# An antibody Fv against a Cylindrospermopsis DUF91 protein

The landmark of this site is a tyrosine on a target helix, with the antibody's light-chain loops gathered around it. It belongs to a DUF91 domain-containing protein from Cylindrospermopsis, and the sequence here may be just one domain.

Target: MLFDYLLLSGCLLPNRYSYSENGVKIELQRQSGELILLFHIDDQSNRDCKFRRVLELDNQGMKMCDLIVFYAKDSTRNICFIELKGRDIETAIQQINNTYKYFHAKLNQSNACNLVPEVNTKACIVSRACVPIKPLDSYTSYKELKYNFGKENISISKSSSLDRFLRGLNYEPKGKKNRK

Starting Fv: VH: DVQLQESGPSLVKPSQTLSLTCSVTGDSIFRDMWSWIRKFPGNRLEYMGYVFDEEGAIYNPSLKSRISITRDTSKNQYYLDLNSVTTEDTATYYCANYNLEYWGQGTLVTVSA VL: DIVLTQSPATLSVTPGNSVSLSCRASQSVRDGLHWYQQKSHESPRLLIKYADDLESGIPSRFSGSGSGTDFTLSINSVETEDFGMYFCQQIQSEPLTFGGGTKLEIK

Computed backbone of the complex, before any changes:
Amino acid sequence: MLFDYLLLSGCLLPNRYSYSENGVKIELQRQSGELILLFHIDDQSNRDCKFRRVLELDNQGMKMCDLIVFYAKDSTRNICFIELKGRDIETAIQQINNTYKYFHAKLNQSNACNLVPEVNTKACIVSRACVPIKPLDSYTSYKELKYNFGKENISISKSSSLDRFLRGLNYEPKGKKNRK
Amino acid sequence: DVQLQESGPSLVKPSQTLSLTCSVTGDSIFRDMWSWIRKFPGNRLEYMGYVFDEEGAIYNPSLKSRISITRDTSKNQYYLDLNSVTTEDTATYYCANYNLEYWGQGTLVTVSA
Amino acid sequence: DIVLTQSPATLSVTPGNSVSLSCRASQSVRDGLHWYQQKSHESPRLLIKYADDLESGIPSRFSGSGSGTDFTLSINSVETEDFGMYFCQQIQSEPLTFGGGTKLEIK
Repeated sequence: MLFDYLLLSGCLLPNRYSYSENGVKIELQRQSGELILLFHIDDQSNRDCKFRRVLELDNQGMKMCDLIVFYAKDSTRNICFIELKGRDIETAIQQINNTYKYFHAKLNQSNACNLVPEVNTKACIVSRACVPIKPLDSYTSYKELKYNFGKENISISKSSSLDRFLRGLNYEPKGKKNRK
Repeated sequence: DVQLQESGPSLVKPSQTLSLTCSVTGDSIFRDMWSWIRKFPGNRLEYMGYVFDEEGAIYNPSLKSRISITRDTSKNQYYLDLNSVTTEDTATYYCANYNLEYWGQGTLVTVSA
Repeated sequence: DIVLTQSPATLSVTPGNSVSLSCRASQSVRDGLHWYQQKSHESPRLLIKYADDLESGIPSRFSGSGSGTDFTLSINSVETEDFGMYFCQQIQSEPLTFGGGTKLEIK
């Protein structure tokens, strides 16, 4: 089972609610009644993490996102594919799309269980540097990302509001909203 | 540049298994997922399914009891097996990548006694 | 299964004129609709992804529009190499399905 491998693999970061790489950071503040599991799935130095092999992404040069976060509270189940990127938003999009493509194929192979609540899938890119040089809709890979996740389930920003995004509270102060 | 080539018999008898091979050049097949599509007389296209690991595949439900799609990364090939064929399986069979960007030339398979 | 209905089945046009080909889905496919061209004795060729995204190497006289259930492929100033079959395909729901095609032929 795909989720058995994710949960039982060495990719889980136990008791961790933050992660940083190359000056890009996510922080999660867990609230009462929430389950948050953080998985670092693209750590080549972590030989205990076998999730890359489960997704058939263990070969050199295969694109994969940095993290998966599983969020649960009450009946809500969200799984978020996360890339922490210094500057190259299109590469980050491609890494998420490729990880999702294989993840989704594995789920479909299992003939979806009717007894499990529907899991909502989300994508998050946290970028240090970036205002994209051209509009996101001009990238073919972004059109694919929107198709895979739905624009309400995508977050691309210089700073992370990941905890609100995971909760489905995709609120921004009045004015500029970069939700696509 | 990625190229695909179908190979296999052009004539198969009813009740037998239709077996086709797709040979891929220009990239390694582990870098993508790979599809089979067929075109019936009268220009109707049917998506048959795709393979994403050596034994992992997703099939069109209309074919699920009869179809097998497998791959062999060491040969850079993937395969179609369609069991218990009838004359209604006469079609041109295409291999293609998952996103249907690259197609083989197609091979006509006729099912007749 | 999602049924894609293409119209017209055959479209006769004089080179230089513009045409529009229709594809209607039995239920929403959002933007998950692709267009293919197939000429005689050739394999299908991808033209348009995600309703309106022109594939690299495809002439700019081709364009796509639509969302949800109603989609259009437009060809401005049809050239002689454009004659052949045109198919739409949805990727919203498995099994993936194709439309019945529109034959574009010389008038």

The structures and the changes in binding are all computed, and none has been measured. Antibody residues carry H: or L: for the heavy or light chain, target residues have no prefix, and numbering runs sequentially along each chain.

That tyrosine is Y147, and the light chain also reaches nearby T140, K143 and E144. The heavy chain covers a helical face from K101 to Q109 and a loop from E56 to M62. Each design makes one or more swaps in the baseline, the best Fv so far.

## The helical face from K101 to Q109

Under H:G56→R/H:I58→W, predicted affinity drops sharply. In CDR-H2, H:G56 grazes Q109 and H:I58 rests against N108 and Q109. The variant cannot be placed reliably, so we have no new contacts to read. There may be too little room for such large side chains, but neither swap can be blamed alone.

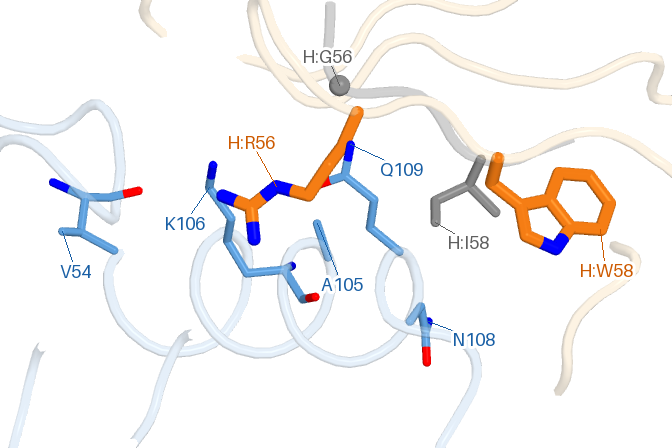
H:G56→R/H:I58→W overlaid on the earlier pose near A105, N108 and Q109, with old side chains gray, new ones orange and target residues blue. In every panel, a dashed line is a polar contact in that particular model; only those that persist from model to model count as bonds in the text.

For H:M33→S/H:F52→L, we'd expect much weaker binding than the baseline's. The methionine lies against K101, Y102 and A105, and the phenylalanine continues across A105, K106 and Q109. Again no dependable pose emerges. Shrinking both probably strips away much of the nonpolar surface that fits this helix.

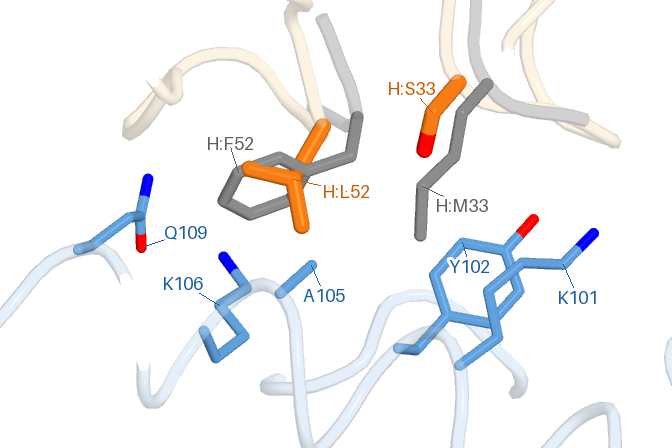
H:M33→S/H:F52→L with target K101, Y102, A105, K106 and Q109.

## The light-chain loops

Judged against the baseline, L:D31→E/L:E94→T has a firmer predicted hold, and both swaps carry forward. Position L:31 in CDR-L1 only brushes Y147 with either acid. In CDR-L3, L:E94 skims N108, whereas the threonine makes no lasting contact. These marginal contacts don't explain the gain.

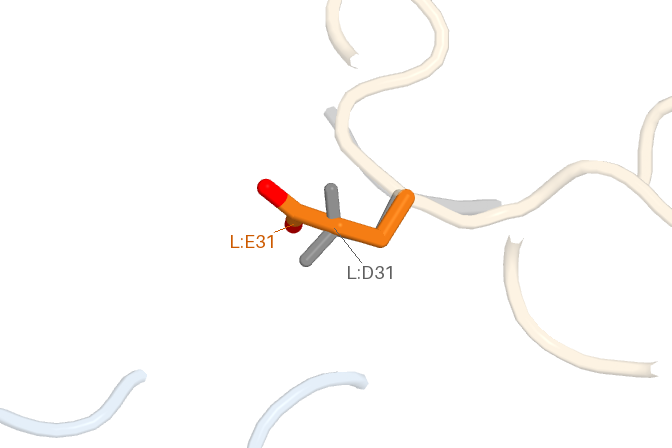
L:D31→E, with no target residue near enough to draw.

With L:Y50→R, computed affinity falls steeply. This CDR-L2 tyrosine lies against E144 and Y147, and the arginine variant has no trustworthy pose. Arginine could in principle pair with E144, but the result suggests that the ring's fit matters more. Nearby K143 might also repel it.

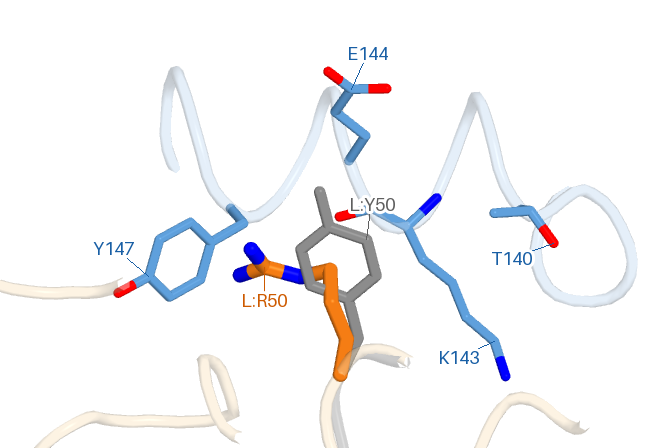
L:Y50→R overlaid on the earlier pose, with target T140, K143, E144 and Y147.

## The loop from E56 to M62

For H:F30→Y, we'd expect binding on par with the baseline's, so phenylalanine stays. Either ring sits against N59 and M62 from CDR-H1, and the added hydroxyl picks up no new interaction.

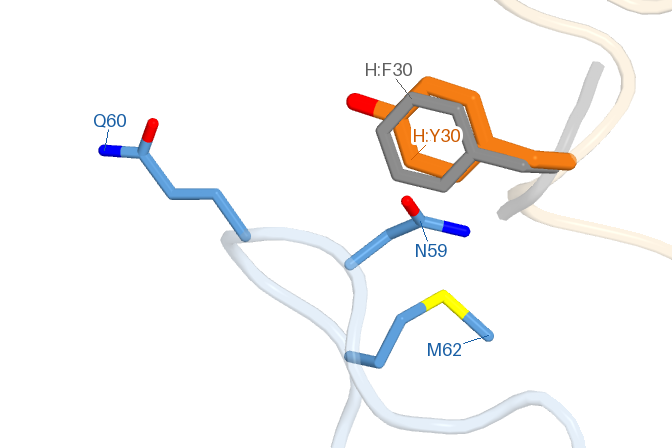
H:F30→Y beside target N59, Q60 and M62.

Compared with the baseline, H:D53→K grips more firmly in the model and becomes the new baseline. This CDR-H2 position lies between opposite charges. Aspartate forms a salt bridge with K106 but presses against acidic E56, while lysine pairs with E56 and sits near basic K106. Elsewhere, L:D53 loses its packing against T140. I infer that repulsion from the acidic loop is the more costly, perhaps because a long, flexible lysine can better accommodate a like charge.

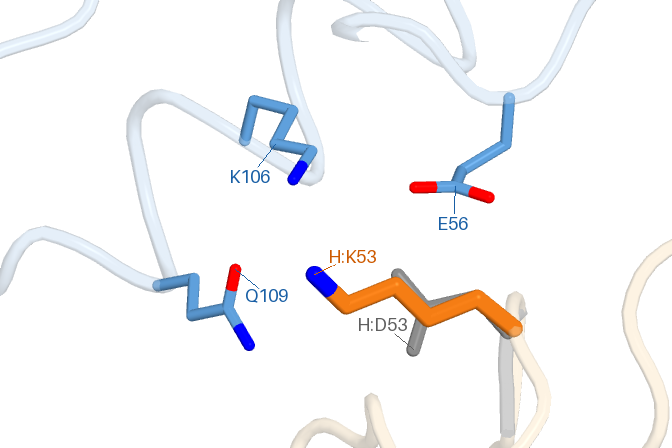
H:D53→K with target E56, K106 and Q109.

Under H:F52→Y/H:K53→S, predicted affinity holds steady, and the baseline stands. The tyrosine keeps A105 and Q109, trades packing against E56 for K106, and hydrogen-bonds to Q109. Serine still touches E56 but sheds both the salt bridge and the like charge beside K106. The swaps may offset each other, or the main benefit at H:53 may simply be the absence of an acid.

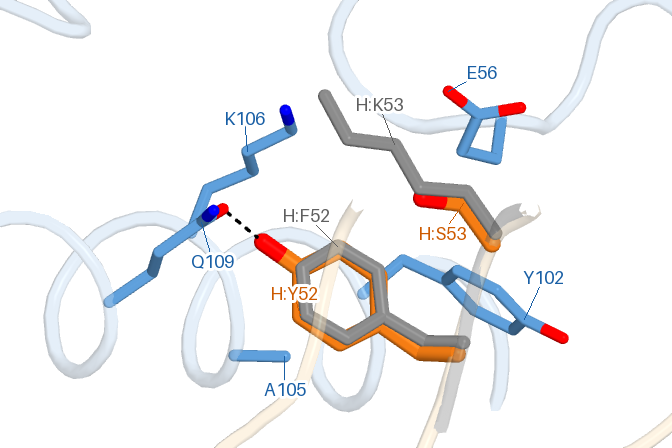
H:F52→Y/H:K53→S with target E56, A105, K106 and Q109.

## CDR-L3 and CDR-L1

For L:L96→R, we'd expect stronger binding than the baseline's, and the arginine is kept. Neither residue at this CDR-L3 position makes sustained contact with the target. Elsewhere, L:D53 settles back against T140 and H:K53 loses its salt bridge to E56. An indirect effect on loop shape or chain pairing is possible, but the contacts give no clear reason.

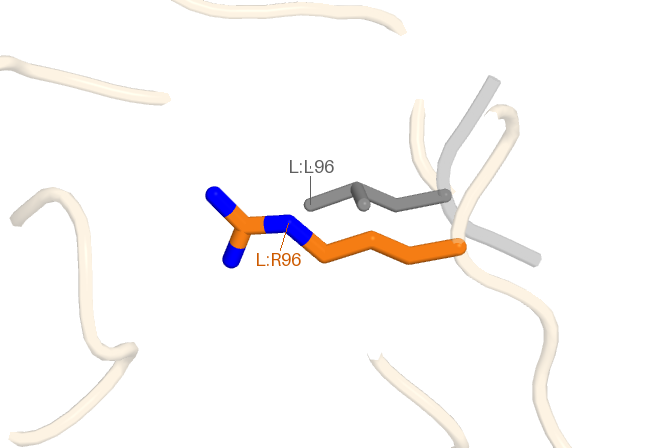
L:L96→R, with no target residue within drawing range.

Set against the baseline, L:R30→L/L:G32→I has a looser predicted hold. L:R30 lies against Y147 and hydrogen-bonds to its backbone, and leucine does neither. The isoleucine does pack against Y147, which glycine only grazed, but the neighbors rearrange. L:Y50 leaves Y147 and picks up T140 and K143, and L:Q92 loses its hydrogen bonding to Y147 as the L:I91 backbone takes up that role. Losing the arginine, crowding the tyrosine or both could be responsible.

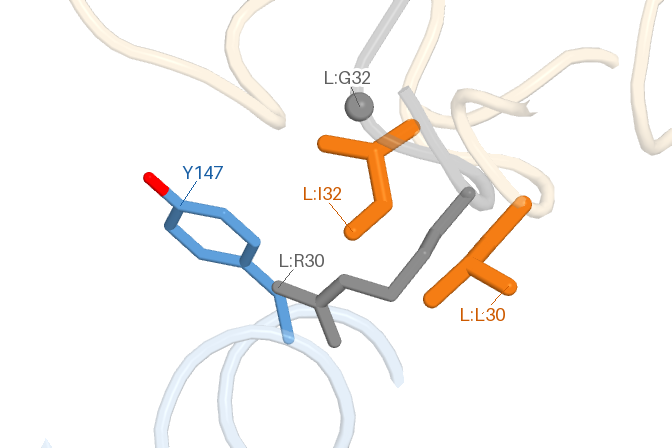
L:R30→L/L:G32→I beside target Y147.

## Around K101

Under H:R31→K/H:D32→Y/H:Y50→F/H:Y98→F, modelled affinity goes down a long way. H:R31 hydrogen-bonds to the Q60 backbone and rests on M62, whereas lysine only skims M62 and Y102. Tyrosine at H:32 gives up the salt bridge to K101 for a glancing touch on Y102. The phenylalanines preserve the packing of H:50 against A105 and H:98 against K101, although H:M33 slips off A105. The lost polar contacts in CDR-H1 are the likeliest cause, but no swap is isolated.

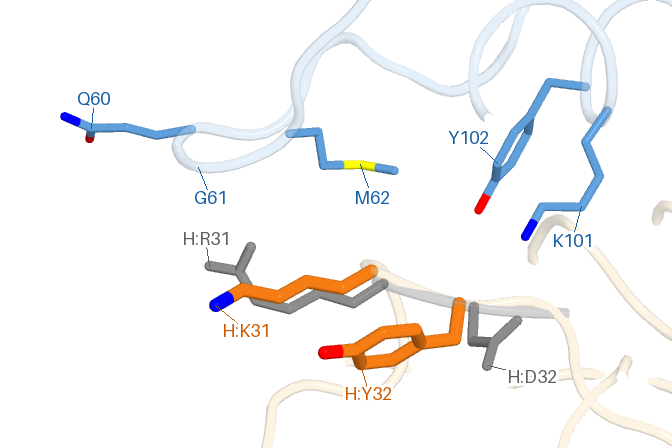
H:R31→K/H:D32→Y with target Q60, M62, K101 and Y102.

For H:D32→N/H:E55→S, we'd expect weaker binding than the baseline's. Asparagine is about the size of aspartate but neutral, and the salt bridge gives way to faint contact with K101 and Y102. Serine loses the slight touch H:E55 had on Q109, and H:M33 again leaves A105. Both designs that remove H:D32 suffer, which suggests that its charge helps seat CDR-H1, though each includes other changes.

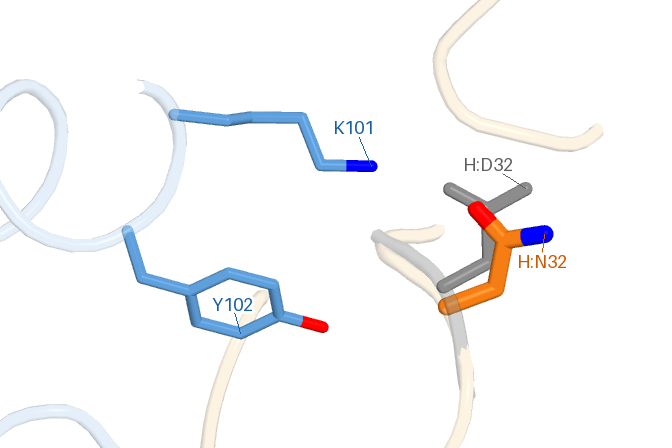
H:D32→N beside target K101 and Y102.

## The edges of the interface

Judged against the baseline, the predicted hold of L:Q92→D is neither firmer nor looser, so the swap is not adopted here. Aspartate still hydrogen-bonds to Y147, but the bond from the L:92 backbone disappears. L:R30 gains a hydrogen bond to Y147 and L:Y50 reaches K143, while L:D53 loses T140 and its salt bridge to K143. The gains and losses appear to cancel.

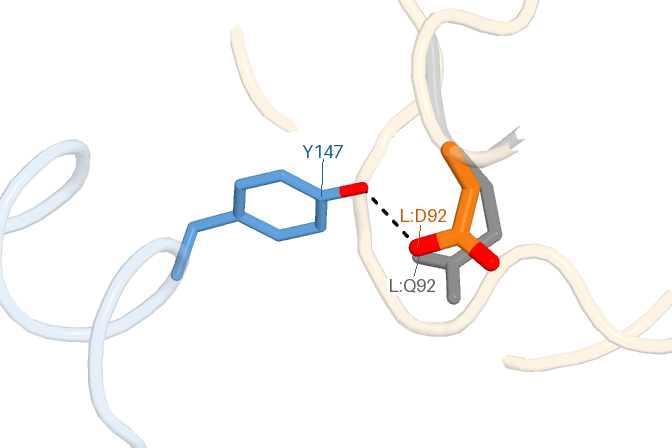
L:Q92→D beside target Y147.

With H:L100→G, computed affinity stays about level, and the baseline is unchanged. This CDR-H3 position has no persistent target contact either way. H:K53 recovers its salt bridge to E56, while L:D53 again lets go of T140 and its charge pairing with K143. Contacts evidently can shift far from a swap with little net effect.

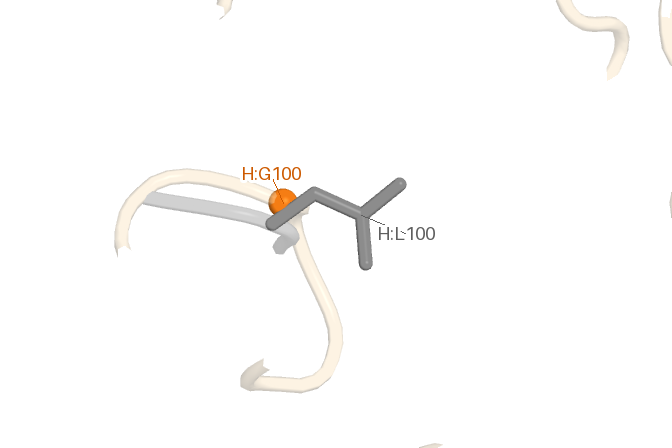
H:L100→G, with no target residue close enough to show.

For H:F30→T/H:E55→G/L:E55→H/L:Q92→D, we'd expect stronger binding than the baseline's, and all four swaps are kept. Threonine replaces ring packing against N59 and M62 with a hydrogen bond to N59. H:G55 gives up a light touch on Q109, L:55 stays without stable contact, and L:D92 hydrogen-bonds to Y147 without the backbone bond.

CDR-H2 also engages the acidic loop more closely. H:F52 meets E56, and H:K53 bonds to E56 through its backbone, pairs with D58 and no longer sits close to K106. L:D53 loses T140. Glycine may let CDR-H2 adjust, but that is an inference. Since L:Q92→D was neutral alone, the gain probably needs at least one of the other swaps.

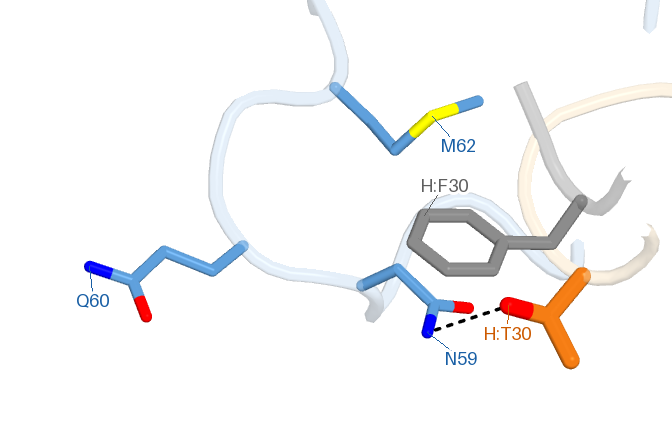
H:F30→T with target N59, Q60 and M62.

## The whole interface

This last design is the best overall, with a confidently modelled interface and predicted binding far stronger than the starting Fv's. It carries H:F30→T/H:D53→K/H:E55→G and L:D31→E/L:E55→H/L:Q92→D/L:E94→T/L:L96→R.

Final Fv: VH: DVQLQESGPSLVKPSQTLSLTCSVTGDSITRDMWSWIRKFPGNRLEYMGYVFKEGGAIYNPSLKSRISITRDTSKNQYYLDLNSVTTEDTATYYCANYNLEYWGQGTLVTVSA VL: DIVLTQSPATLSVTPGNSVSLSCRASQSVREGLHWYQQKSHESPRLLIKYADDLHSGIPSRFSGSGSGTDFTLSINSVETEDFGMYFCQQIDSTPRTFGGGTKLEIK

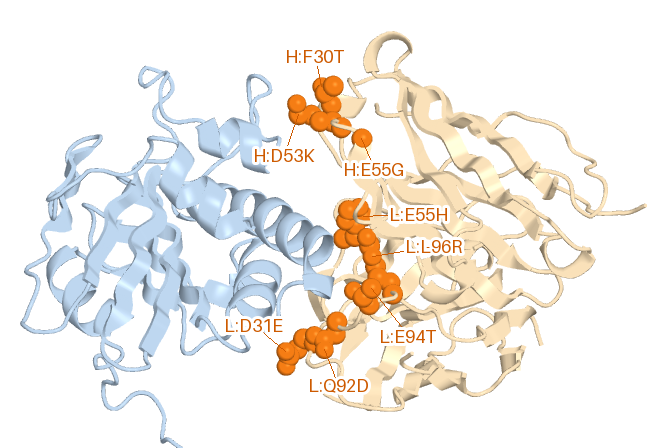
The final complex, with the target pale blue, the binder pale orange and side chains that differ from the start as orange spheres.

On the K101 to Q109 face, the predictions favor substantial nonpolar or aromatic side chains: H:M33, H:F52 and H:I58, supported by H:Y50 and H:Y98. They also favor an acid at H:32 to pair with K101. The target loop appears to suit polar partners, with H:T30 bonding to N59, H:R31 to the Q60 backbone, and the H:K53 and H:E54 backbones to E56. At H:53, near E56 and D58, lysine is preferred to aspartate.

Around Y147, the favored arrangement keeps arginine at L:30, tyrosine at L:50, nonpolar L:I91 and a hydrogen-bonding glutamine or aspartate at L:92, with acidic L:D52 facing K143. Arginine at L:96 also helps, for reasons the contacts leave open.

The predictions argue against arginine at L:50. With the caution due to combined swaps, they also disfavor enlarging H:56 and H:58 together, shrinking H:33 and H:52 together, removing the charge at H:32, and giving up L:R30 while adding bulk at L:32.